Biochemist: The target is an HMA domain-containing protein from Magnoliopsida.

Target sequence: MATRVELKVNIHCQECTKKILKAIKKIHDLETYDVDTKENKVIVTGNVTSDEVIKVLGRIGKEATLLN

Starting minibinder: SDEDVTDDEAVDIAIDFIFDMQDSIDKETLLRKLKGGGESEIARFFLRNADRIYRLLSKYNPRLAERFAEIIDALAAA

This is the structural model for those sequences.
């Protein structure tokens, strides 16, 4: 069952954006991924859970909180 | 060799390329350097793999795919 996970993440530079994109695109059963730097959001769709995405971001040192 | 580069690795390299070009203070100088300098292998890799990378990006992140396409068009023209 496909879901949409939206997380609040501090994104203050393009190095942060690159790290986040490279990490989240590797999530298993992913459909789409993106980062919205204006809203400080990470958006992922697919057969994924918010816990899964939060863990991936935590591994690269990015604290994330659930928006949906 | 291009054959040894996985889809995931190719997209990682493309993400770096997209943001390095966007961050550059002098994009025209960077493009000339890529085409004519010691980094011509990177430019050739992207030009050879442009269709592959574009399709991979557009499936999952259409905005990045369009950014990649713009940069590739500029690289091919310059």
């Amino acid at each position: 069952m496909a879901t949409r996970v939206e997380l609040k993440v501090n994104i203050h530079c393009q190095e942060c954006t690159k790290k986040i994109l490279k990490a989240i695109k590797k999530i298993h059963d992913l459909e789409t991924y993106d980062v919205d730097t204006k809203e400080n959001k990470v958006i992922v769709t697919g057969n994924v859970t918010s816990d899964e995405v939060i863990k991936v971001l935590g591994r690269i040192g990015k604290e994330a909180t659930l928006l949906n | 060799s291009d054959e040894d580069v996985t889809d995931d690795e190719a997209v990682d390299i493309a993400i770096d390329f997209i943001f390095d070009m966007q961050d550059s203070i002098d994009k025209e100088t960077l493009l000339r350097k890529l085409k004519g300098g010691g980094e011509s292998e990177i430019a050739r890799f992207f030009l050879r793999n442009a269709d592959r990378i574009y399709r991979l990006l557009s499936k999952y992140n259409p905005r990045l795919a369009e950014r990649f396409a713009e940069i590739i068009d500029a690289l091919a023209a310059a």

All structures and outcomes here are computed, not measured by experiment.

What does the binder variant D8A/R63E do?

Structural biologist: It gives a large predicted loss, with no reliable placement on the target. Binder D8 normally forms a salt bridge with target K25, and binder R63 with target D34. Removing one charge and reversing the other could each contribute.

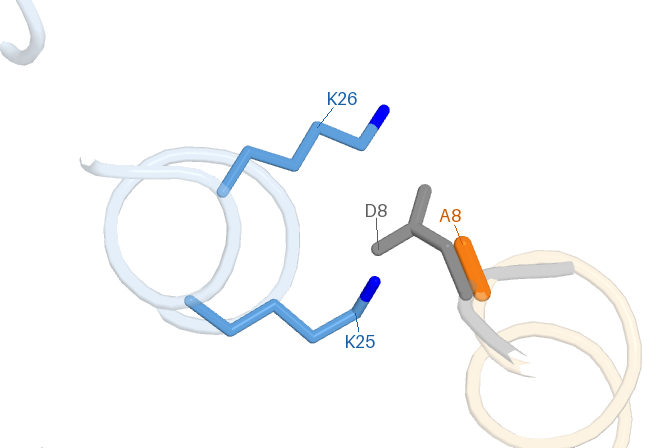
D8A overlaid on the parent's pose near target K25 and K26, with the old side chain gray, the new one orange and target residues blue. Here and below, any dashes link polar atoms that lie close in one sampled model; a bond that most other predictions lack is treated as absent in the text.

Biochemist: What about D12P/D16N, in the first helix?

Structural biologist: That is a far poorer predicted binder, with no trustworthy pose. The swaps remove the acids that pair with target K18, K22 and K25, and proline may also distort the helix.

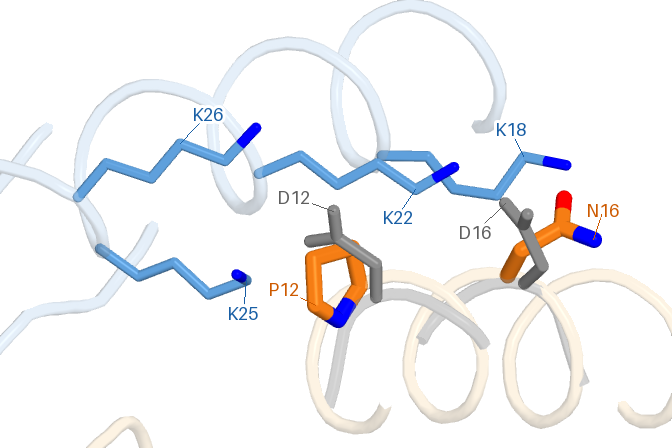
D12P/D16N overlaid on the parent's pose, with target K18, K22, K25 and K26.

Biochemist: And Y60G, in the third helix?

Structural biologist: A predicted gain, so G60 enters the parent sequence. The tyrosine's packing against target E31 and Y33 disappears, but the backbone hydrogen bond to Y33 survives. The ring seems dispensable, though the contacts don't explain why removing it helps.

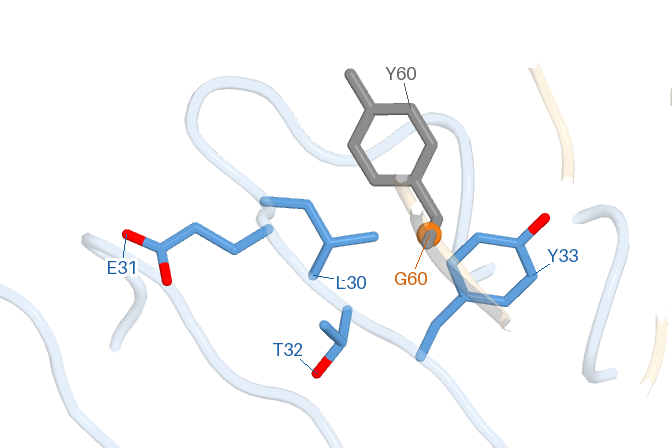
Y60G beside target L30, E31, T32 and Y33.

Biochemist: How does F19W/D23Q compare with that parent sequence?

Structural biologist: It is inferior by the score. Tryptophan covers the same target residues as phenylalanine, Q14, T17, K18 and L21, while the loop glutamine rests against Q14, which the aspartate only grazes. Those contacts offer no clear reason for the loss.

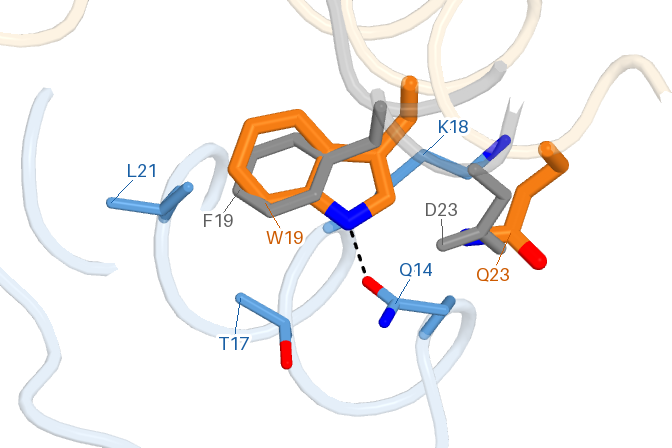
F19W/D23Q with target Q14, T17, K18 and L21.

Biochemist: What happens with K35R/I71V?

Structural biologist: The prediction is essentially unchanged, and neither swap is kept. These positions, in the second and fourth helices, make no lasting target contact before or after, although binder F19 loses a backbone hydrogen bond to target Q14.

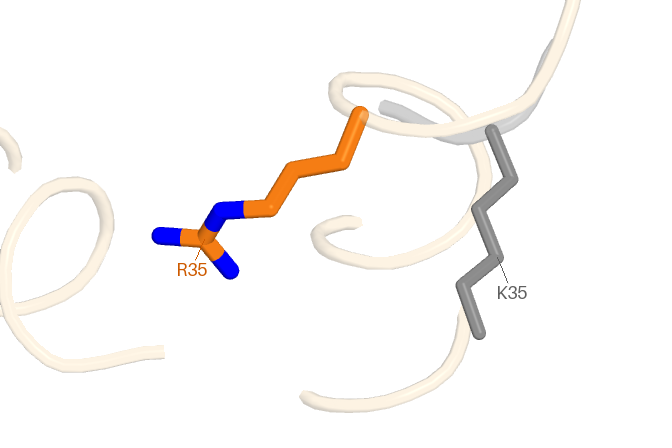
K35R, with the old binder overlaid on the new pose and no target residue close enough to draw.

Biochemist: And D12R/F19I?

Structural biologist: This brings a large predicted loss and an uncertain pose. Arginine puts a positive charge where aspartate pairs with target K25 and K26, so repulsion is plausible. Its effect can't be separated from that of losing the binder's ring at 19.

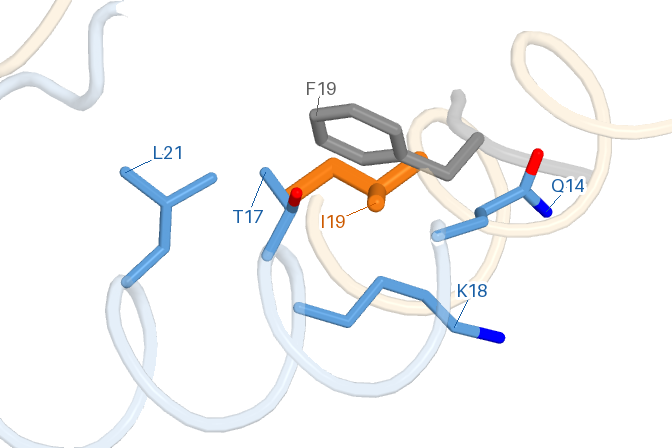
F19I overlaid on the parent's pose, with target Q14, T17, K18 and L21.

Biochemist: What does V11W do?

Structural biologist: It makes a much poorer predicted binder. Valine touches only target K25, whereas tryptophan also reaches L21, K22 and Y33. However, binder D8 loses its backbone hydrogen bond to target K25 and its contact with K26, and binder D12 loses its bridge to K25. The bulky ring probably displaces its neighbours.

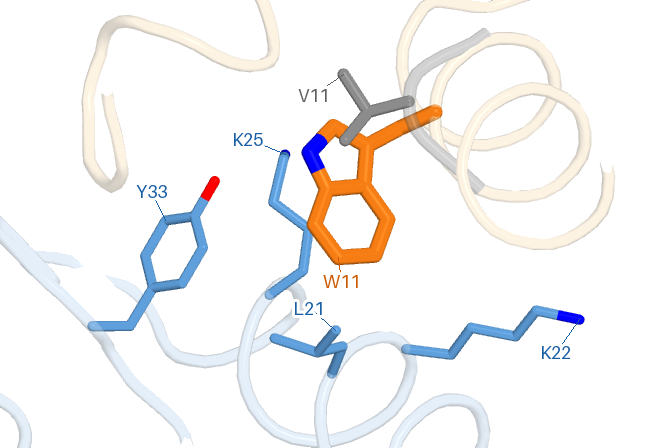
V11W among target L21, K22, K25 and Y33.

Biochemist: And one position along, D12W?

Structural biologist: Far inferior by the score. Salt bridges to target K25 and K26 give way to packing across L21, K22 and K25. Binder D8 and V11 also lose contacts, and binder D20 ends up near the like-charged target E15. Nonpolar surface seems a poor substitute for charge pairing here.

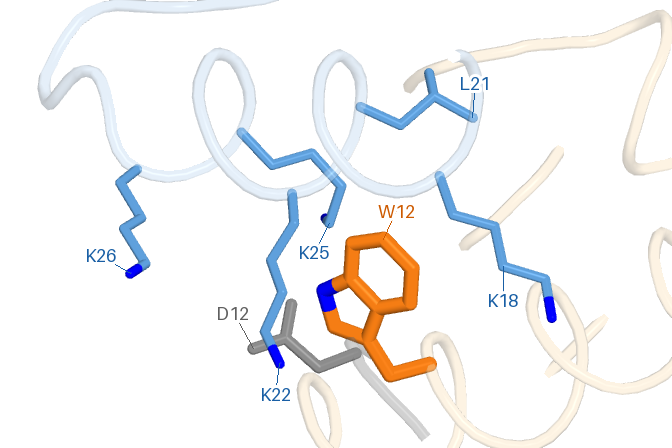
D12W with target K18, L21, K22, K25 and K26.

Biochemist: How does D8Y/N61V fare?

Structural biologist: The predicted loss is large. Tyrosine still lies against target K26 but cannot form the salt bridge to K25. In the binder's loop, valine touches target Y33 and D34 without asparagine's hydrogen bonds to them, and binder L64 leaves target L21. Either swap could be responsible.

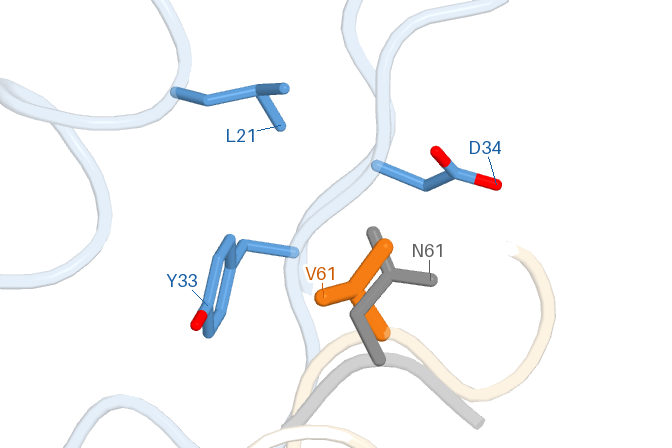
N61V near target L21, Y33 and D34.

Biochemist: What about F19G/L64D?

Structural biologist: It is a far poorer predicted binder, with no dependable pose. Both original side chains contact target L21. Glycine removes one and aspartate makes the other charged, which likely dismantles a hydrophobic patch.

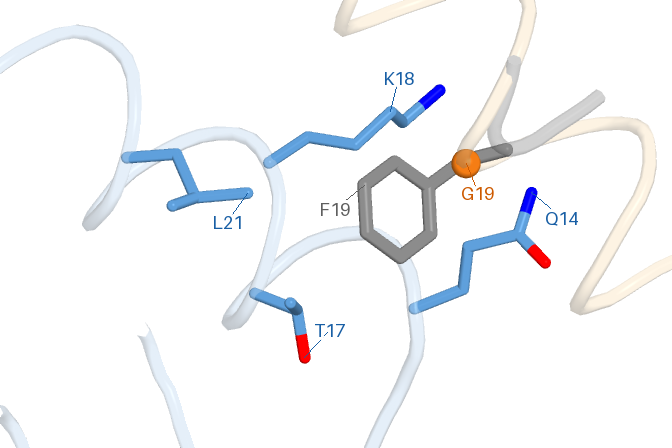
F19G overlaid on the parent's pose, with target Q14, T17, K18 and L21.

Biochemist: And R63H/L64D, in the fourth helix?

Structural biologist: Again a large predicted loss, with the placement unresolved. Mostly neutral histidine is unlikely to preserve arginine's salt bridge to target D34, and aspartate is a poor partner for target L21.

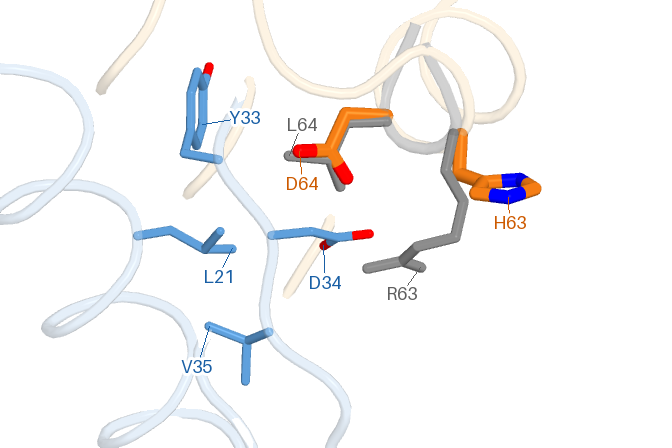
R63H/L64D overlaid on the parent's pose, with target L21, Y33, D34 and V35.

Biochemist: What comes of F19L/N61E?

Structural biologist: That variant is far inferior by the score and finds no convincing pose. Leucine keeps position 19 hydrophobic, but glutamate replaces a hydrogen-bond partner of target D34 with a like charge. Repulsion is a reasonable guess, though neither swap is isolated.

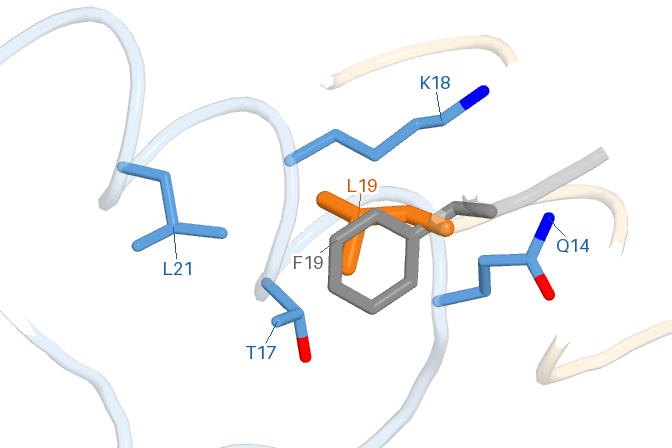
F19L overlaid on the parent's pose, with target Q14, T17, K18 and L21.

Biochemist: How about R63K?

Structural biologist: It is about level by the score, so the parent sequence keeps arginine. Lysine makes the same salt bridge to target D34, suggesting that either positive side chain serves.

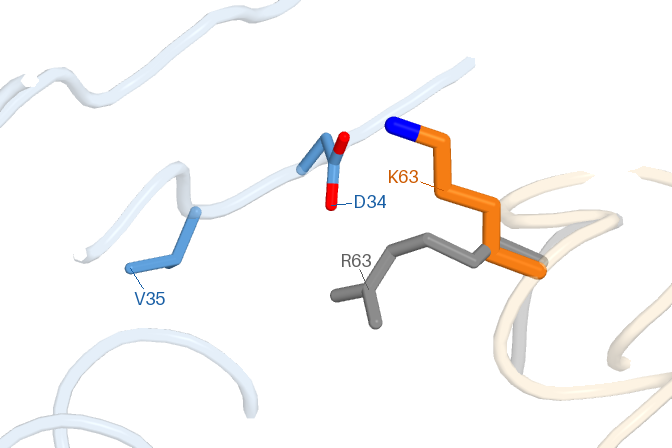
R63K beside target D34 and V35.

Biochemist: And F19K?

Structural biologist: A large predicted loss, leaving the pose in doubt. Phenylalanine lies against target Q14, T17, K18 and L21. Lysine would bring a positive charge to a partly nonpolar patch on an already lysine-rich helix, probably an unfavorable match.

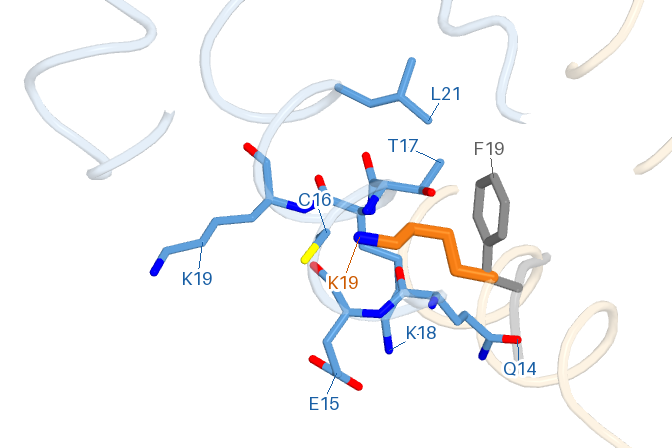
F19K overlaid on the parent's pose, with target residues including Q14, T17, K18 and L21.

Biochemist: What does V11T/F19V do?

Structural biologist: It is a better predicted binder, and both swaps join G60 in the parent sequence. Threonine, similar in size to valine, keeps the contact with target K25 and adds a hydrogen bond to it. Binder V19 retains target Q14, T17 and K18 but no longer reaches L21. Target K18 also loses contact with binder I15 and trades its salt bridge with binder D16 for packing. The new hydrogen bond may help, but neither swap can take sole credit.

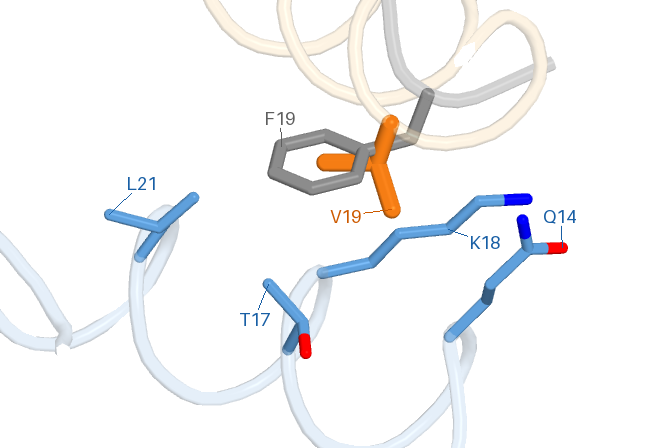
F19V with target Q14, T17, K18 and L21.

Biochemist: And R63I?

Structural biologist: It is much inferior by the score. Isoleucine loses the salt bridge to target D34 and makes no persistent contact in its place. Since lysine is tolerated, the missing positive charge is the likely cause.

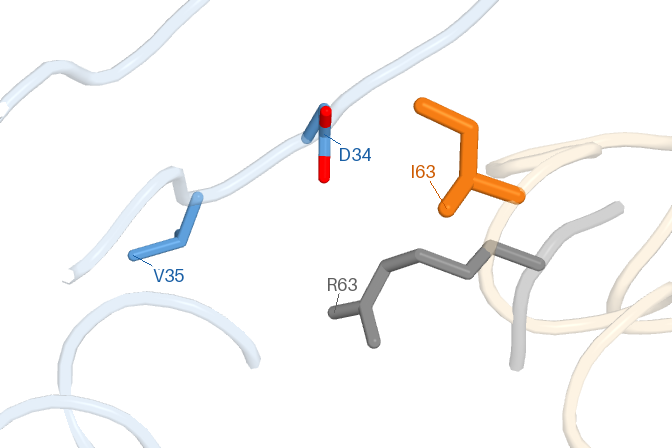
R63I near target D34 and V35.

Biochemist: Which design is best overall?

Structural biologist: The one carrying V11T/F19V/Y60G, a far better predicted binder than the start, with a confidently modelled interface.

Its sequence: SDEDVTDDEATDIAIDFIVDMQDSIDKETLLRKLKGGGESEIARFFLRNADRIYRLLSKGNPRLAERFAEIIDALAAA

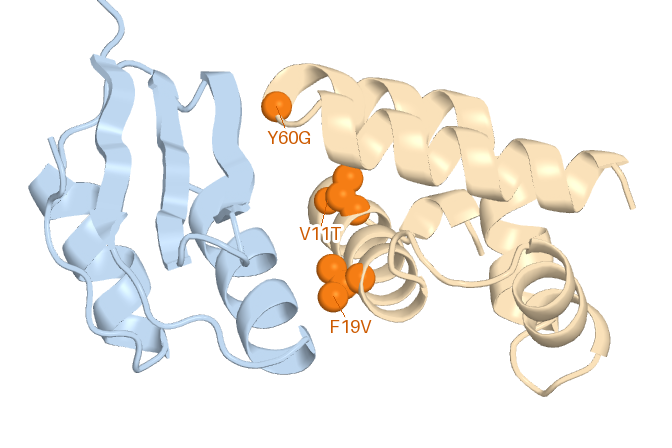
The whole final complex, with the target pale blue, the binder pale orange and side chains that differ from the start as orange spheres.

Biochemist: What does this target want from a binder?

Structural biologist: The predictions favor an acidic first helix facing the target's lysines. Binder D8, D12, D16 and D20 together form salt bridges with target K18, K22, K25 and K26, while hydrophobic binder I15 and L64 cover target L21. Threonine at 11 and valine at 19 are favored as a pair.

Along the target's strand, the favored arrangement has binder G60 bonding through its backbone to target Y33, binder N61 hydrogen-bonding to target Y33 and D34, and arginine or lysine at 63 pairing with D34.

Single swaps argue against tryptophan at binder positions 11 and 12, lysine at 19 and isoleucine at 63. Paired swaps suggest, less firmly, avoiding proline in the first helix, removal of its acids, and negative charge at 61, 63 or 64.